The target is the regulatory protein RecX from Beggiatoa.

Target sequence: MLDAATYQQVKNNALDILSRREHSVVELQHKLLLRGYLYALVEQVVNELQAQDLLSDSRFCESFIRSRINKGYGWLHIQQALKMRGVQQQTIMACELLQDVDWFNLAKQVRMKRFGKKQPATLPERAKQMRFLQYRGFSHEQIRGALDNLE

Starting minibinder sequence: KKEKKEKKKKKKKRRKLIKEAFELFKELEERPISKKHLSKKNGILDKIEDFLWDLLFQLKNPPKADDDDDFDIEDEFLEFVKDFKKFKKLNK

Backbone model:
Amino acid sequence: MLDAATYQQVKNNALDILSRREHSVVELQHKLLLRGYLYALVEQVVNELQAQDLLSDSRFCESFIRSRINKGYGWLHIQQALKMRGVQQQTIMACELLQDVDWFNLAKQVRMKRFGKKQPATLPERAKQMRFLQYRGFSHEQIRGALDNLE
Amino acid sequence: KKEKKEKKKKKKKRRKLIKEAFELFKELEERPISKKHLSKKNGILDKIEDFLWDLLFQLKNPPKADDDDDFDIEDEFLEFVKDFKKFKKLNK
Repeated sequence: MLDAATYQQVKNNALDILSRREHSVVELQHKLLLRGYLYALVEQVVNELQAQDLLSDSRFCESFIRSRINKGYGWLHIQQALKMRGVQQQTIMACELLQDVDWFNLAKQVRMKRFGKKQPATLPERAKQMRFLQYRGFSHEQIRGALDNLE
Repeated sequence: KKEKKEKKKKKKKRRKLIKEAFELFKELEERPISKKHLSKKNGILDKIEDFLWDLLFQLKNPPKADDDDDFDIEDEFLEFVKDFKKFKKLNK
């Protein structure tokens, strides 16, 4: 019952959005809905793009993890951000395992980039750096490794 | 008490930025443009929405009190405003 020309307009916009980066299913749906397209058209377009493998939560997940690592985020932040974008927990876990990220080393690099190579000299400075790394989404063990310079 | 007041202030700042970013999104989304600039319009809309996702995450997972929130979210927002202003000039 939907107009074929209107369907093609939604699909063309979706393909344009996907041409810039991978998206989750939920992300693409929200972007199309915010642009004022009818939910029924958006659902049909999204289903087609998934069937054609042009839209994939798995590829989005892998791309998102790499992007957030480059911005200096830890796994806890990345996991919650992926969940918020509608990626299933089992997909998130599979993507982490496949990328084999050294989160301990990343926490060390992020600390050094923000605060310099020197370890904190005072307890207040140590607490400040711990809060920053916790905000970035590193685990307690990763934060201790970064601040205690443990191998 | 002090920690609670700082946390409330940070949440209010983020809610304000969400509102402002959404207003920019709707202004750009509703702006008539030629077909040749549609991809650039969508690129700016994508950036604003990605920024909104990050702000919504921060509301659900607020930084702790005395946290040096050195992600200058205001600077990030100002870059969107700059991009939008450049886009308006292209369509004149």

All structures and effects described here come from computational prediction, not from measurement.

## Mutant 1

Problem: The binder's loop residue Phe71 packs against target Tyr135. In which direction, if any, does Phe71 to Trp move binding?

Solution: No directional change is predicted, and the starting design remains the best design so far. Trp71 finds no steady partner, while binder Ala65 gains packing against target Arg131, which may compensate.

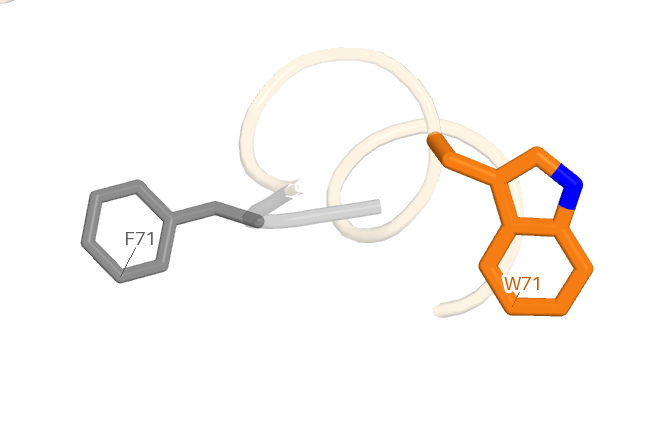
Phe71 to Trp, with no target residue near enough to draw; close-ups show old side chains gray, new ones orange and target residues blue. Here and below, any dashes link polar atoms that lie close in one sampled model; the text goes by what most predictions agree on, which may be fewer bonds.

## Mutant 2

Problem: Asn42, in the binder's second helix, hydrogen-bonds to target Asn13 and Asp16. Is complex formation favoured or disfavoured by Asn42 to Gly?

Solution: Disfavoured, according to the prediction, so the replacement is dropped. The mutant cannot be placed reliably on the target. Glycine has no side chain to make those bonds and may also loosen the helix.

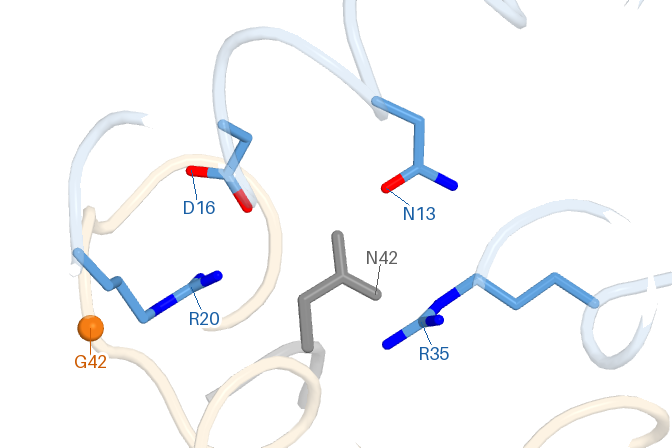
Asn42 to Gly, overlaid on the earlier pose, with target Asn13, Asp16, Arg20 and Arg35.

## Mutant 3

Problem: Phe57, in the second helix, rests against target His77, Gln80, Ala81 and Met84. Is Phe57 to Leu favourable for binding?

Solution: It is predicted to be neutral and is not kept. Leu57 loses His77 but holds the rest, and binder Asn61 gains a hydrogen bond to target Gln80. A smaller hydrophobic side chain apparently covers this patch adequately.

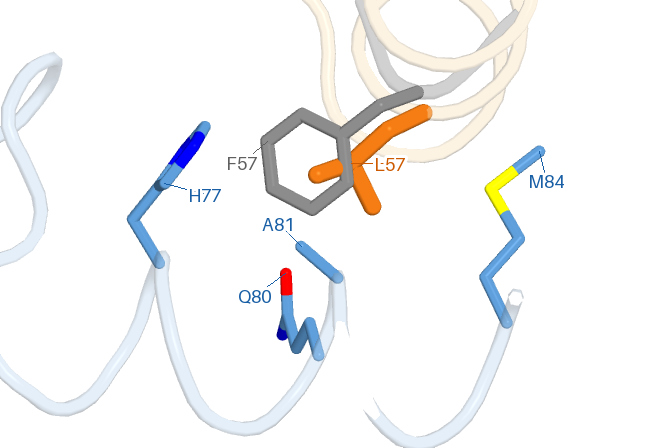
Phe57 to Leu beside target His77, Gln80, Ala81 and Met84.

## Mutant 4

Problem: In the second helix, Gly43 grazes target Arg20, and Asp46 forms salt bridges with target Arg20, Lys31 and Arg35. Do Gly43 to Asn and Asp46 to Ile together strengthen, weaken or preserve binding?

Solution: They preserve it, by this estimate, and neither is kept. The binder shifts, leaving Asn43 without a steady contact and Ile46 against target Arg21. Binder Glu29 now pairs with target Arg20 and Arg35, perhaps standing in for the lost aspartate.

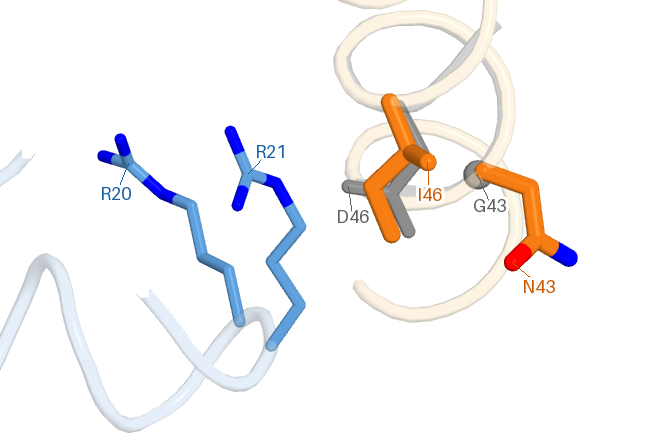
Asp46 to Ile and Gly43 to Asn, with target Arg20 and Arg21.

## Mutant 5

Problem: Binder Asn42 hydrogen-bonds to target Asn13 and Asp16. Is Asn42 to Tyr bad news for binding?

Solution: Yes, the prediction is bad news, and Asn42 stays. No trustworthy pose emerges. Since both glycine and tyrosine do worse, the site probably suits a compact polar side chain.

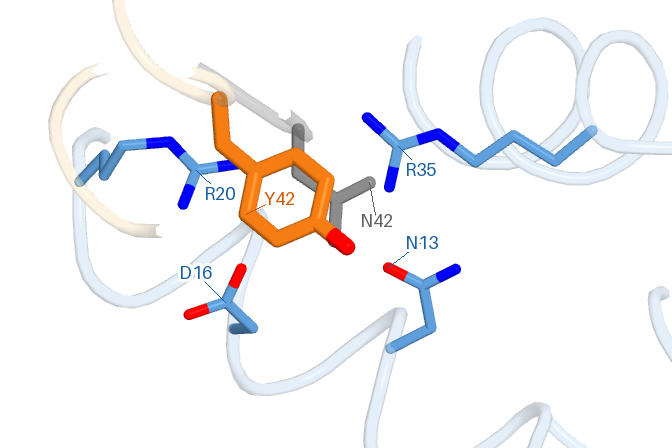
Asn42 to Tyr with target Asn13, Asp16, Arg20 and Arg35.

## Mutant 6

Problem: The binder's loop residue Asp70 has no lasting target contact. Which way, if any, does Asp70 to Glu move binding?

Solution: Neither way in the prediction, and it is set aside. Glu70 also finds no partner, so the longer acid seems to add nothing.

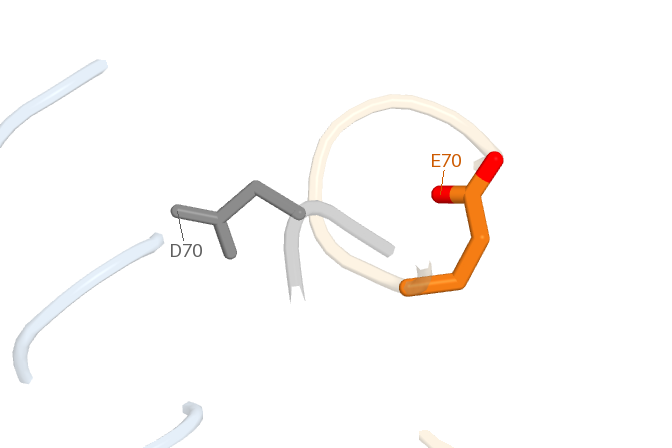
Asp70 to Glu, with no target residue near enough to draw.

## Mutant 7

Problem: In the second helix, Leu45 packs against target Arg35, while Asp50 forms salt bridges with target Arg21 and Lys31 and lies near the like-charged Glu27. Do Leu45 to Phe and Asp50 to Thr favour complex formation?

Solution: Formation is predicted to be disfavoured, and both are dropped. The binding pose becomes uncertain. Lost charge pairing or crowding by the ring could be responsible, but the two cannot be separated.

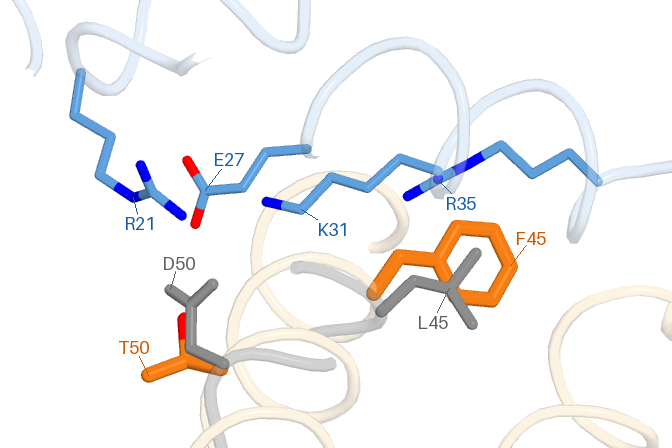
Asp50 to Thr and Leu45 to Phe, overlaid on the earlier pose, with target Arg21, Glu27, Lys31 and Arg35.

## Mutant 8

Problem: Gln58, in the second helix, only brushes target Tyr135. Is Gln58 to Arg a favourable change?

Solution: It is neutral in the prediction and is not kept. Arg58 packs against Tyr135 and hydrogen-bonds to it, but binder Leu56 loses target Met84, possibly cancelling the gain.

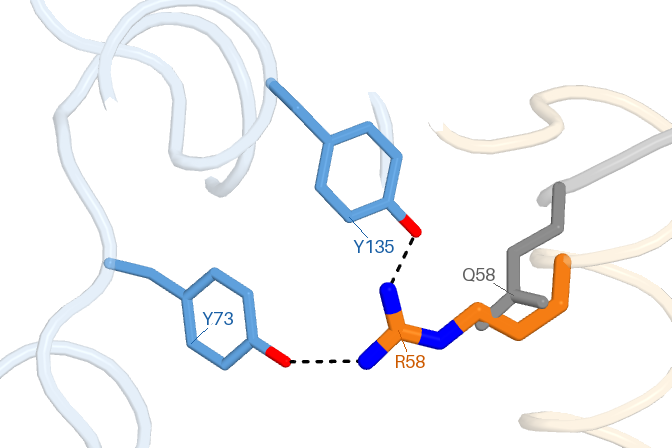
Gln58 to Arg with target Tyr73 and Tyr135.

## Mutant 9

Problem: The binder's loop residue Lys64 lightly touches target Gln134. Does Lys64 to Leu strengthen, weaken or preserve binding?

Solution: It strengthens binding, by this estimate, and the mutant becomes the best design so far. Leu64 only grazes target Arg131, so contacts explain little. Removing a positive charge near that arginine may help.

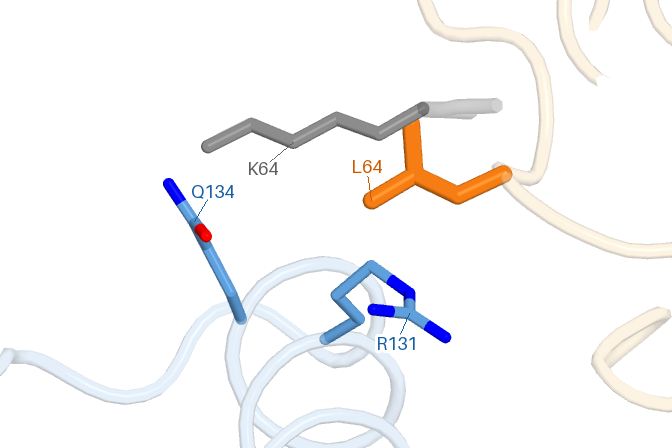
Lys64 to Leu with target Arg131 and Gln134.

## Mutant 10

Problem: Binder Asp46 pairs with target Arg20, Lys31 and Arg35. Is Asp46 to Tyr bad news for binding?

Solution: Yes, the predicted loss is large, and Asp46 stays. No dependable pose is found. Isoleucine was tolerated here alongside Asn43, so lost charge may not be the whole cause; the bulky ring probably fits poorly.

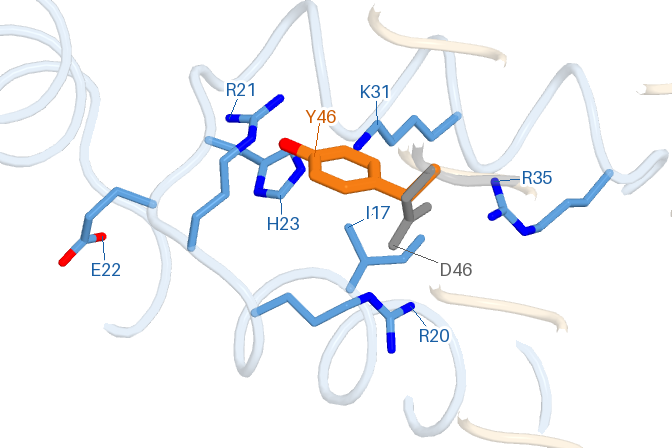
Asp46 to Tyr, overlaid on the earlier pose, with target residues including Arg20, Lys31 and Arg35.

## Mutant 11

Problem: In the second helix, Gly43 grazes target Arg20, while Glu49 packs against target Lys31 and forms a salt bridge with Arg35. In which direction do Gly43 to Arg and Glu49 to Val move binding?

Solution: Sharply upward in the prediction, and both join Leu64 in the best design so far. Arg43 packs against Arg20 despite their like charges, and Val49 against target His30 and Lys31. Binder Ile33 and Asn42 gain packing on target Arg35, and Leu45 on target Leu34, although Asp46 loses its salt bridges to Arg20 and Lys31. Closer nonpolar packing may outweigh the lost charge pairs, but neither replacement can be credited alone.

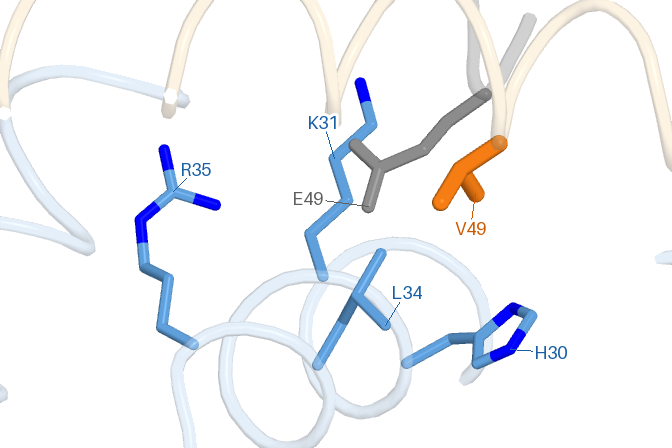
Glu49 to Val with target His30, Lys31, Leu34 and Arg35.

## Mutant 12

Problem: Binder Phe57 packs against target His77, Gln80, Ala81 and Met84, and loop residue Asp69 skims target Arg114. Do Phe57 to Tyr and Asp69 to Glu favour complex formation?

Solution: Formation is predicted to be unaffected, and neither is kept. Tyr57 retains the packing and hydrogen-bonds to His77. Glu69 gains a salt bridge to Arg114 as binder Asp68 loses its own, which looks like an even trade.

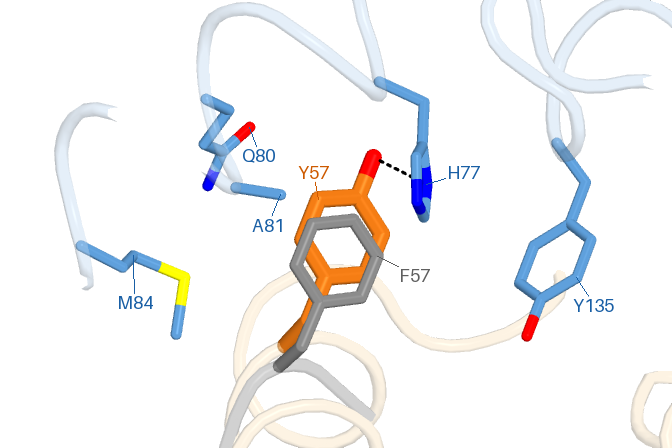
Phe57 to Tyr with target His77, Gln80, Ala81, Met84 and Tyr135.

## Mutant 13

Problem: Binder Phe57 covers the target patch from His77 to Met84. Is Phe57 to Tyr favourable on its own?

Solution: The prediction is neutral, and Phe57 stays. The packing persists and the hydroxyl bonds to His77, perhaps merely repaying the cost of giving up its bonds to water.

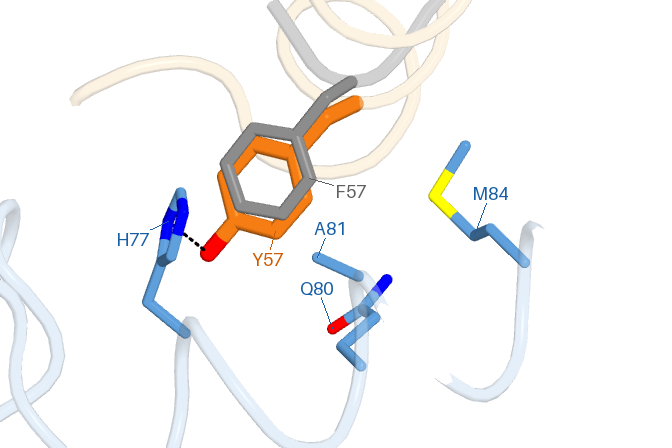
Phe57 to Tyr with target His77, Gln80, Ala81 and Met84.

## Mutant 14

Problem: The binder's loop residue Asp66 makes no steady target contact. Does Asp66 to Glu strengthen, weaken or preserve binding?

Solution: It strengthens binding, by this estimate, and is carried into the best design so far. Glu66 has no steady partner either. However, binder Asn61 gains a backbone hydrogen bond to target Tyr135, Asp68 trades target Arg114 for packing on Tyr135, and Trp53 gains packing on target Glu27. The benefit is probably indirect, through a resettled loop.

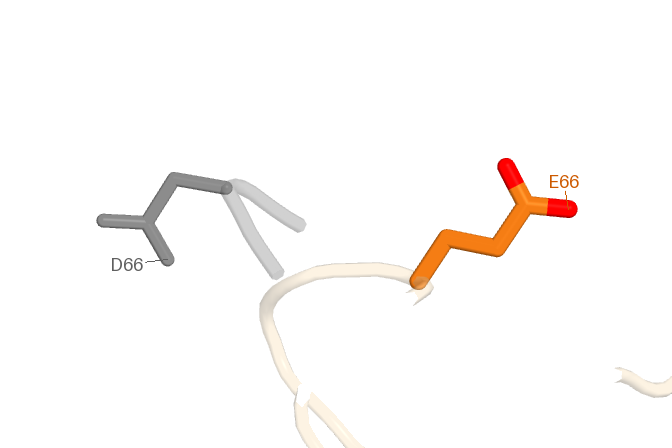
Asp66 to Glu, with no target residue near enough to draw.

## Mutant 15

Problem: Binder Asn42 now hydrogen-bonds to target Asn13 and packs against Arg35, while Phe57 covers the target patch from His77 to Met84. Are Asn42 to Gly and Phe57 to Tyr together bad news?

Solution: Yes, predicted binding falls steeply, and both are dropped. Tyr57 again bonds to His77, while Gly42 makes only a backbone hydrogen bond to Arg35. Binder Ile33, Leu45 and Val49 lose packing on target Arg35, Leu34 and His30, respectively. The earlier single replacements point to glycine as the likelier cause.

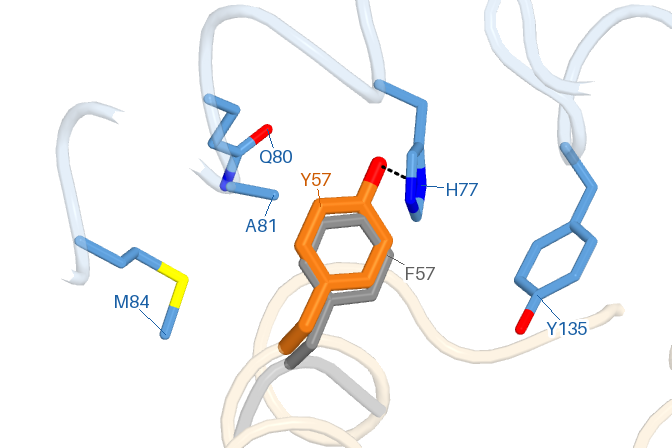
Phe57 to Tyr with target His77, Gln80, Ala81, Met84 and Tyr135.

## Mutant 16

Problem: Binder Asp69 now hydrogen-bonds to target Tyr73 and Tyr135 and packs against the latter. Which way does Asp69 to Glu move binding?

Solution: Sharply downward in the prediction, so Asp69 stays. Glu69 holds no steady contact, and binder Asn42 loses its bond to target Asn13, although binder Asp70 gains salt bridges to target Arg114 and Lys128. This replacement was tolerated in mutant 12, before Asp69 engaged the tyrosines, so side-chain length seems to matter once the loop sits this way.

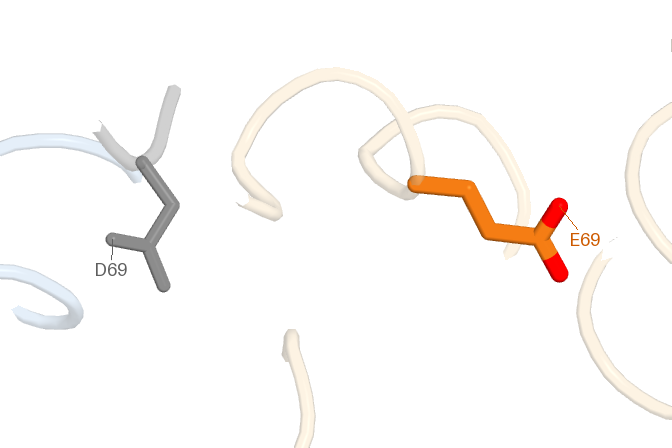
Asp69 to Glu, with no target residue near enough to draw.

## Mutant 17

Problem: Glu3, in the binder's first helix, has no steady target contact. Is complex formation favoured or disfavoured by Glu3 to Arg?

Solution: Neither, according to the prediction, and it is not kept. Arg3 also stays clear of the target, which probably explains why reversing the charge matters little.

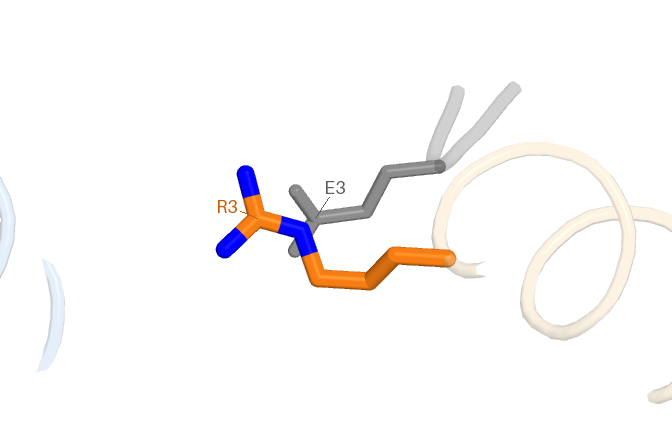
Glu3 to Arg, with no target residue near enough to draw.

## Mutant 18

Problem: Leu56, in the second helix, packs against target Met84. Is Leu56 to Lys favourable for binding?

Solution: No, it is predicted to be strongly unfavourable and is dropped. Lys56 scarcely reaches Met84, and binder Ile33, Leu45 and Val49 lose packing contacts. The Met84 contact was lost harmlessly in mutant 8, so placing a charge beside this hydrophobic patch is the likelier problem.

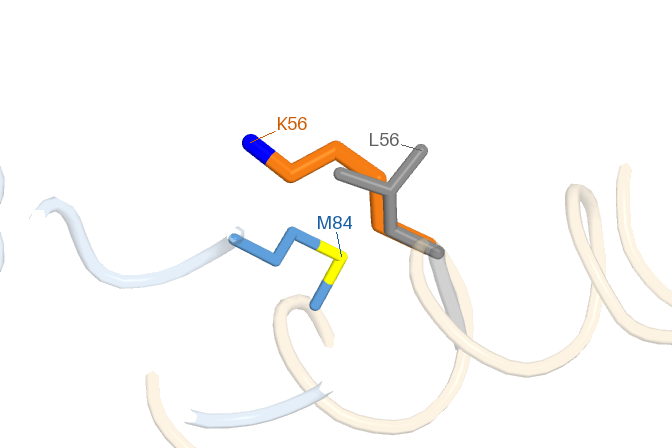
Leu56 to Lys beside target Met84.

## What the target wants

The best design overall is mutant 14, carrying Gly43 to Arg, Glu49 to Val, Lys64 to Leu and Asp66 to Glu. Its modelled interface is confident, and its predicted binding is far better than the starting design's.

Final sequence: KKEKKEKKKKKKKRRKLIKEAFELFKELEERPISKKHLSKKNRILDKIVDFLWDLLFQLKNPPLAEDDDDFDIEDEFLEFVKDFKKFKKLNK

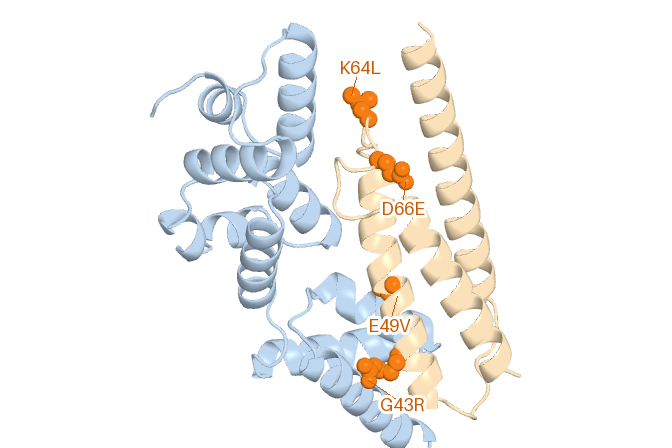
The final complex, with the target pale blue, the binder pale orange and changed side chains as orange spheres.

The predictions favour a second helix that combines hydrophobic packing with well-placed acids. Binder Leu45 and Val49 cover target His30, Lys31 and Leu34, while Trp53, Leu56 and Phe57 surround target Met84. Position 57 accepts Phe, Leu or Tyr. Binder Asp46, Asp50 and Asp54 pair with the basic target residues Arg20, Arg21, Lys31, Arg35, Arg68 and Arg85, though Trp53 and Asp54 are untested. Position 42 does best with compact, polar Asn, and Arg43 is supported only together with Val49.

In the loop, the predictions favour uncharged Leu64 near target Arg131, Glu at position 66, and short Asp69 against target Tyr73 and Tyr135. They argue against Gly or Tyr at 42, Tyr at 46, Phe45 combined with Thr50, Lys at 56, and lengthening Asp69 once it engages the tyrosines.